User: The target is a SnoaL-like domain-containing protein from Actinomycetes.

Target sequence: MSDYREDQASISEVLIRYATGIDRRDWSLFRTCWTPDVEADYGDMGRFGGADAITEFMTAVHKDMGSTRHQLSNFVIEVDGDRATASSYVHAVLALSPTDPALWIDAVGGYEDELVRTPEGWRISRRTFRPTRLISSTDLPKA

Starting minibinder: NSLNRLKGMSKEERRAFAKKFASAMIAVYKEMYGKPLTDKIFEELISDPEALAEFLRKVIGMLAI

In silico complex, binder last:
């Protein structure tokens, strides 16, 4: 077994840990996905500097939501020593209300990640989000 | 489509819909503009379906982070 395969498995776990942290509202777990100085680029939707800032933001936006499910797939991981890149698809189903499961958002997009090896393991140092499609179950049907 | 639906709502209906996103709207507004989403700005958004639709698209996109 090569170190390369072990690194790919570890990096895959970091990508999945991100989703697990959000969906469980386990923000301490979510926080471990990032280097402290991570830069997250969401284009016109903003940029975040630092793991604390992105964690505080994600906590705030999920505060009043119901269940969420972030499903990641189609990993392409390239490892070069202590650095790596990863791309992934994300499909997120997000309940807008804890009491009305019929109100949901279906978000499809992808991540382009840069990662570094740290003493605590692999961490995302830069993330770019590329949205593909956002649709809603209600899509404002009463309008 | 989404804009057409918001245009078809009364201001009161747009307010009720926007309130479902209140925590996310507040967080996204502060992040994008560096200042709080005040009641005045909120009322301006619900009064302008095009502005509301554009802002809500950003809010929804940020929920997929």

All structures and binding changes here are computational predictions, not observations.

The binder's C-terminal I65 touches target Y42, F57 and M58, and its backbone hydrogen-bonds to target Y18. Is predicted binding better after I65→L, or not?

Reply: Not better; essentially unchanged. Leucine keeps the Y18 bond and the Y42 contact but loses F57 and M58, apparently at little cost. The starting design remains the incumbent, the best so far, on which each new variant is built.

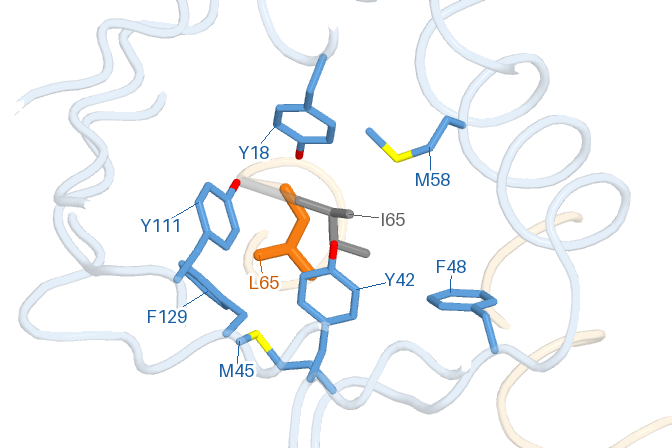
I65→L, with the old side chain gray, the new one orange, and target residues including Y18, Y42 and M58 blue. Dashes in these pictures mark polar contacts in a single prediction; the text goes by what most predictions agree on, which may be fewer bonds.

User: Binder R5, in helix 1, hydrogen-bonds to the backbone of target T138 and D139 and touches L140. Assess whether R5→I damages binding.

Reply: It doesn't; predicted binding is stable. Isoleucine only rests against T138, which suggests that arginine's hydrogen bonds contribute little. The incumbent stays.

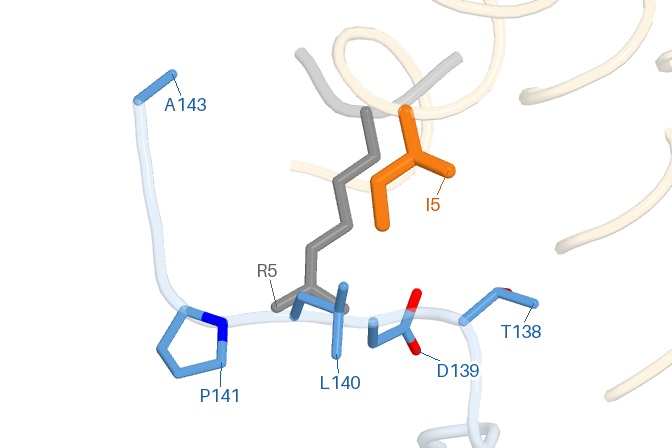
R5→I beside target T138, D139 and L140.

User: Binder L63, in helix 4, lies against target V61 and M65. Does L63→T make the association less stable?

Reply: No, modelled stability is about the same. Threonine reaches both residues, so a large hydrophobic side chain seems unnecessary here. The mutation is not kept.

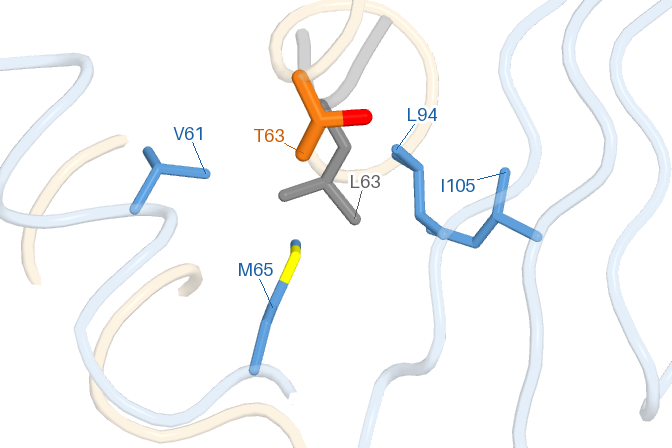
L63→T with target V61 and M65.

User: Binder F17, in helix 2, only grazes target T138 and L140. Weaker or stronger: the binder with F17→W?

Reply: Neither, by prediction. Tryptophan meets target L103 and T138, while helix 4 gains some contacts and loses others. These shifts may cancel out, and the incumbent holds.

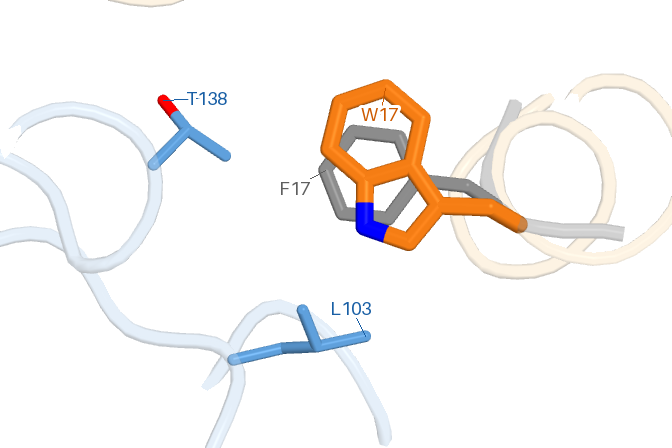
F17→W near target L103 and T138, with the old binder overlaid on the new pose.

User: Back to binder I65, against target Y42, F57 and M58. Is I65→Y likely to harm binding?

Reply: No, it is predicted to be neutral. Tyrosine keeps the backbone bond to target Y18 and touches Y42 and M58, but binder A64 loses its hold on target Y111 and F129. The ring seems to fit without net benefit, so isoleucine stays.

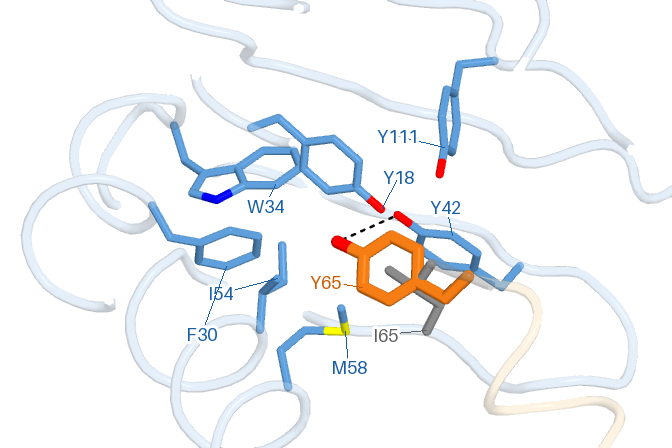
I65→Y among target Y18, Y42, M58 and Y111.

User: Binder E31, in helix 2, sits against target F48 and F57. Is binding better after E31→H, or not?

Reply: Better, yes, in the prediction. Histidine keeps both contacts and adds a hydrogen bond to the backbone of target M45. A ring that can donate a hydrogen bond probably suits this aromatic patch better than a negative charge does. This variant becomes the incumbent.

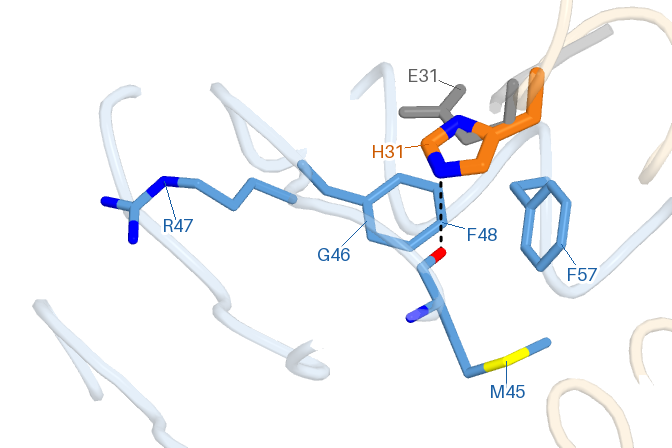
E31→H with target M45, F48 and F57.

User: Binder I60, in helix 4, now contacts I105, L134 and S136 on the target's strands. Assess whether I60→L damages binding.

Reply: It doesn't; computed binding holds steady. Leucine retains only I105, so hydrophobic contact there may be enough. The incumbent keeps isoleucine.

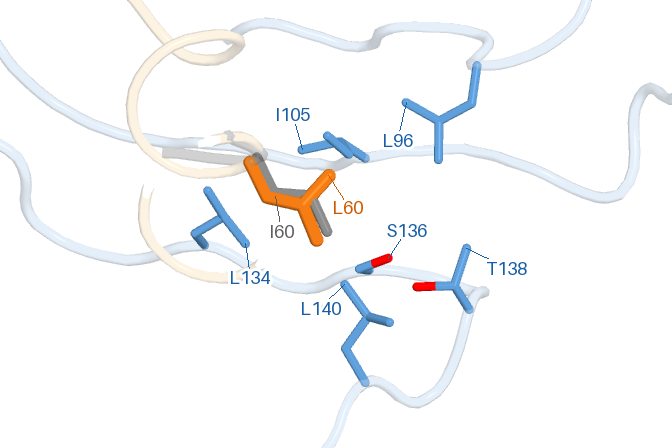
I60→L facing target I105, L134 and S136.

User: Binder A27, in helix 2, nestles against F57 and A60 on a target helix. Does A27→E make the association less stable?

Reply: Yes, the modelled association becomes less stable. Glutamate touches target A60 and V61 but leaves F57, and the salt bridge between binder K20 and target D100 disappears. A longer, charged side chain probably fits this close, nonpolar contact poorly. Alanine stays.

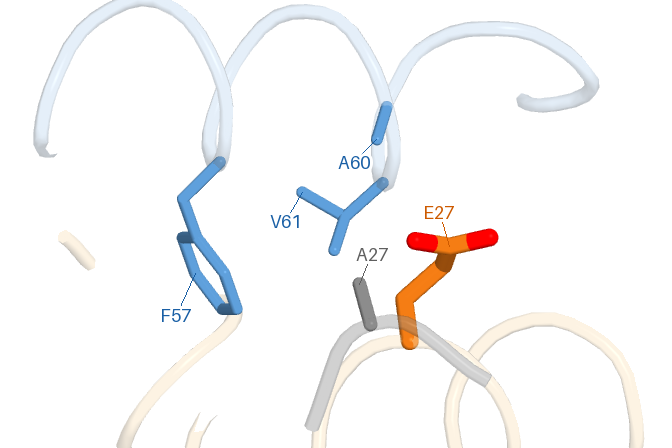
A27→E against target F57, A60 and V61.

User: Binder H31 touches target F48 and F57 and bonds to the M45 backbone. Weaker or stronger: the binder with H31→M?

Reply: Weaker, as predicted by the model. Methionine still meets both phenylalanines but loses the hydrogen bond. Greasy contact alone apparently cannot replace histidine's polar ring, so H31 is retained.

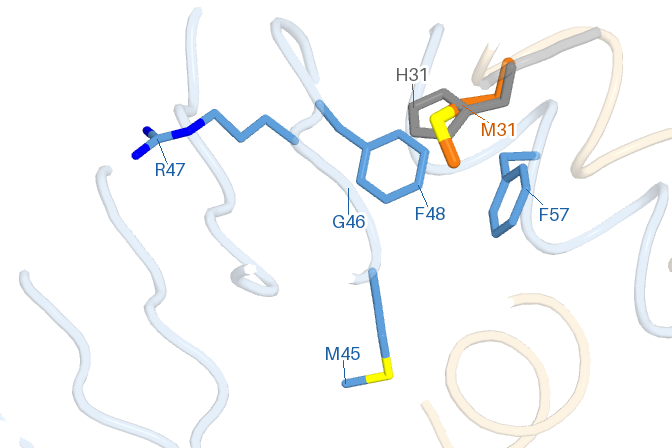
H31→M beside target M45, F48 and F57.

User: Binder V28, in helix 2, leans on target F57. Is V28→F likely to harm binding?

Reply: Yes, it is predicted to be harmful. Phenylalanine still touches F57, while binder H31 gains a hydrogen bond to the target backbone at R47 and binder R5 loses its bond at S137. These contacts don't explain the decline, though crowding is possible. Valine stays.

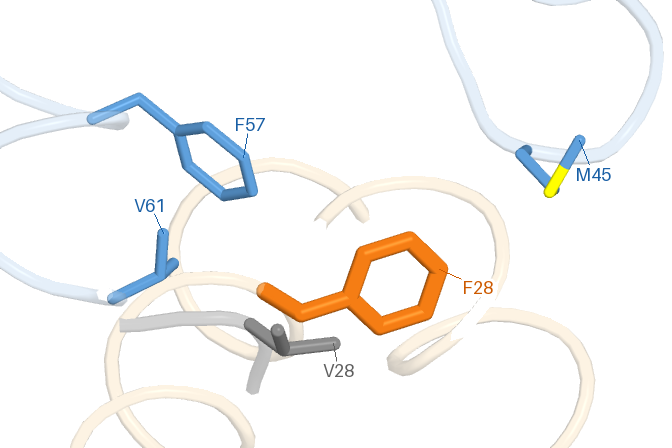
V28→F near target M45, F57 and V61.

User: In the incumbent, binder R5 bonds to the backbone of target S137 and touches T138. Is binding better after R5→K, or not?

Reply: Not better; the prediction is about the same. Lysine merely brushes target T138 and L140, again suggesting that this position matters little. The incumbent stands.

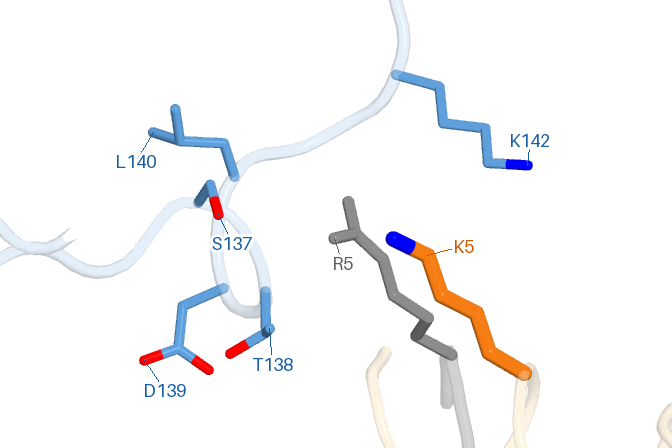
R5→K alongside target S137, T138 and L140.

User: Binder G61, in helix 4, makes only faint contact with target M45 and L134. Assess whether G61→R damages binding.

Reply: It doesn't; predicted binding improves. Arginine forms a salt bridge with D44 in a target loop and lies along M45, which binder M32 now touches too. The gain plausibly comes from pairing charges where glycine has no side chain to offer. This variant, carrying H31 and R61, is the new incumbent.

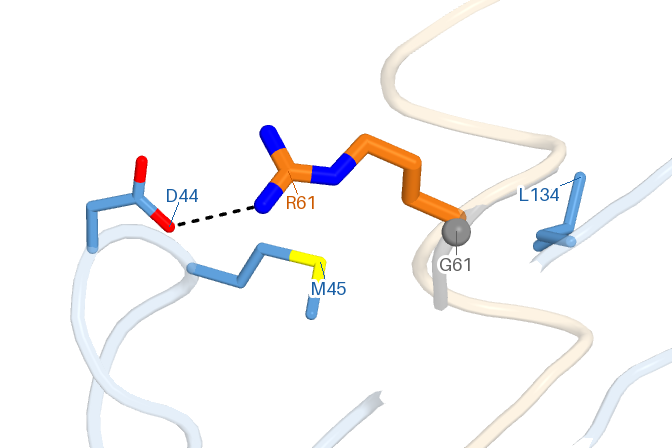
G61→R with target D44, M45 and L134.

User: Binder I60 still rests on target I105, L134 and S136. Does I60→Q make the association less stable?

Reply: Yes, computed stability falls. Glutamine keeps I105 and hydrogen-bonds to target S136 and T138, but loses L134. Leucine also loses L134 without penalty, so the likelier cost is placing a polar amide on a hydrophobic surface. The mutation is dropped.

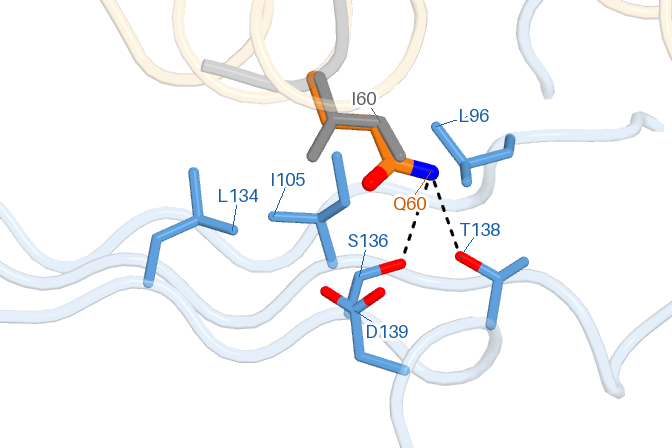
I60→Q near target I105, L134, S136 and T138.

User: Binder A27 now contacts just F57 on the target. Weaker or stronger: the binder with A27→L?

Reply: Much weaker, by prediction. Leucine touches target F57, A60 and V61, but nearby binder S23 loses its contact with target K63 and its backbone bond to D64. Since leucine is uncharged, bulk is the likely problem, perhaps wedging the helices apart. The incumbent is unchanged.

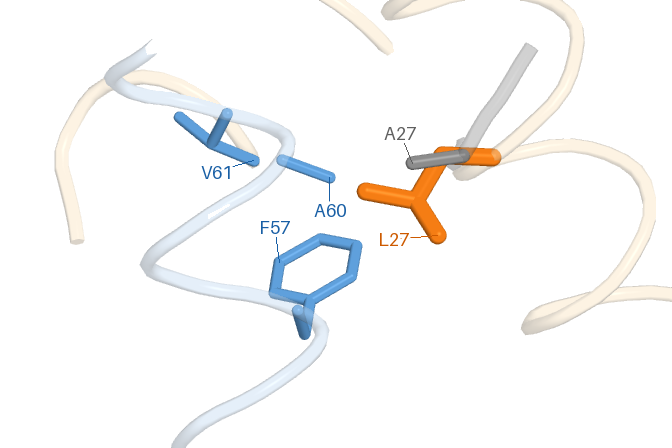
A27→L facing target F57, A60 and V61.

User: At that same alanine beside target F57, is A27→W likely to harm binding?

Reply: Yes, it is expected to be very harmful. Tryptophan contacts target E56 and F57, but binder S23 suffers the same losses, and binder K20 parts from target D100. Glutamate, leucine and tryptophan differ in chemistry yet all exceed alanine in size, which points to limited room. A27 stays.

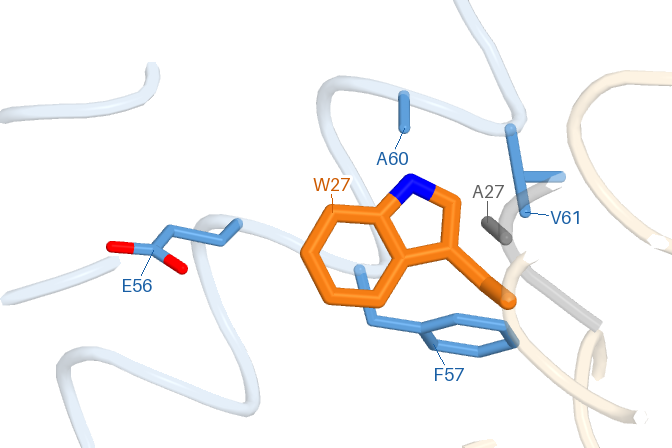
A27→W with target E56, F57, A60 and V61.

User: Binder R61 pairs with target D44 and lies along M45. Is binding better after R61→M, or not?

Reply: Not better. It's predicted to be worse. Methionine touches target M45, P131 and L134 but cannot form the salt bridge, which supports charge pairing as arginine's main contribution. R61 is kept.

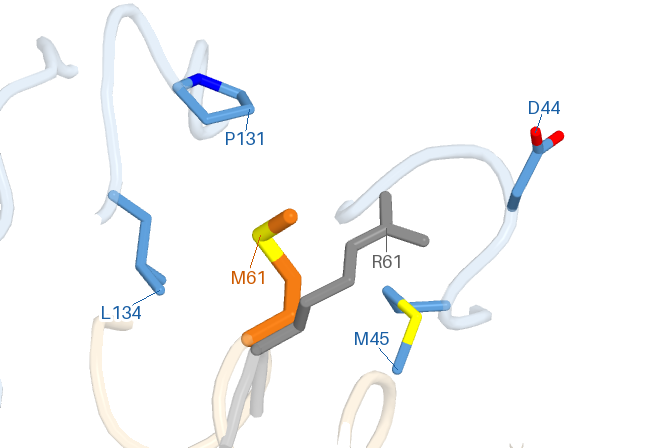
R61→M among target D44, M45, P131 and L134.

User: Binder L63 currently touches target V61 and I105. Assess whether L63→Q damages binding.

Reply: It doesn't; modelled binding improves. Glutamine hydrogen-bonds to the backbone of target V61 and rests against M65 and L96. Hydrogen bonds also rearrange around binder S2, A22 and S23. Glutamine may have the reach to satisfy a backbone group that leucine cannot bond to and the shorter threonine misses. This variant becomes the incumbent.

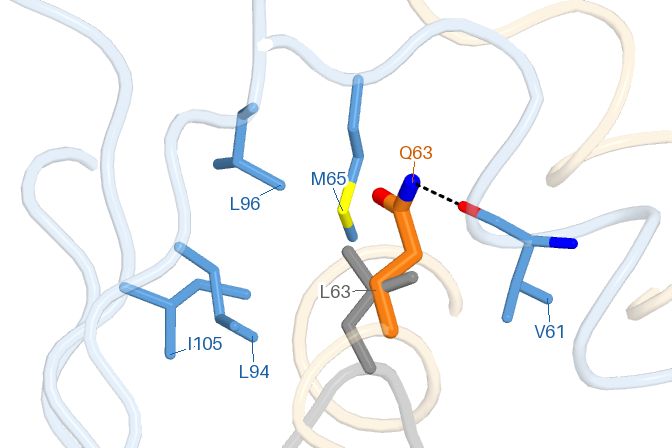
L63→Q beside target V61, M65 and L96.

User: Binder R5 now has no lasting contact with the target. Does R5→H make the association less stable?

Reply: No, predicted stability is about the same. Histidine touches target K142, near the chain's end, where a contact probably adds little. The incumbent keeps arginine.

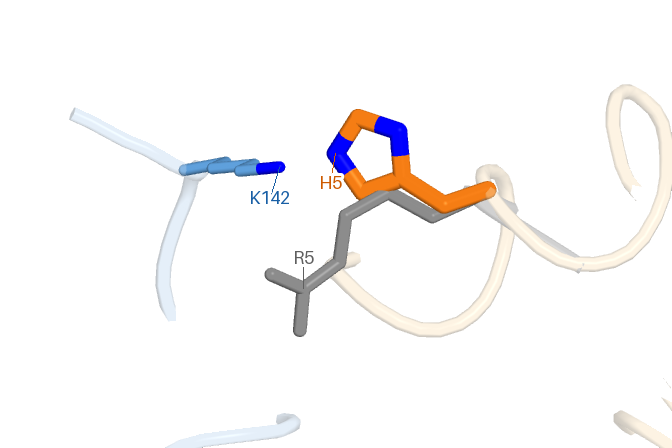
R5→H next to target K142.

User: Which design ranks best overall?

Reply: The variant combining E31→H, G61→R and L63→Q, which is predicted to bind far better than the start and has a confidently modelled interface.

Its sequence: NSLNRLKGMSKEERRAFAKKFASAMIAVYKHMYGKPLTDKIFEELISDPEALAEFLRKVIRMQAI

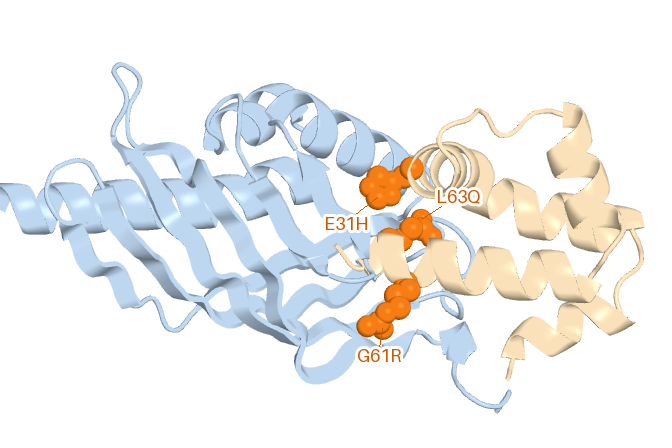
The whole final complex, with the target pale blue, the binder pale orange, and the side chains from E31→H, G61→R and L63→Q as orange spheres.

User: What does this target want from a binder?

Reply: The predictions favor a hydrophobic core with well-placed polar partners. Target F57 is central, surrounded by binder A27, V28, H31, M62 and I65. Binder F17, F21, I60 and A64 cover another nonpolar surface formed by target L96, L103, I105 and L134, while binder K20 pairs with target D100.

On the binder, they favor arginine at 61 to meet target D44, glutamine at 63 to reach the backbone of target V61, and histidine at 31 against target F48 and F57. That histidine's bond to target M45 is absent from the final model, so the ring's fit may matter too. Binder position 27 does best small, 28 with compact valine, and 60 with isoleucine or leucine. Position 65 accepts other large hydrophobic side chains, 17 accepts tryptophan, and 5 is indifferent to the substitutions tried.

The predictions argue against bulk at binder positions 27 and 28, glutamate or methionine at 31, a polar amide at 60, and giving up the positive charge at 61, even when the replacement makes new contacts.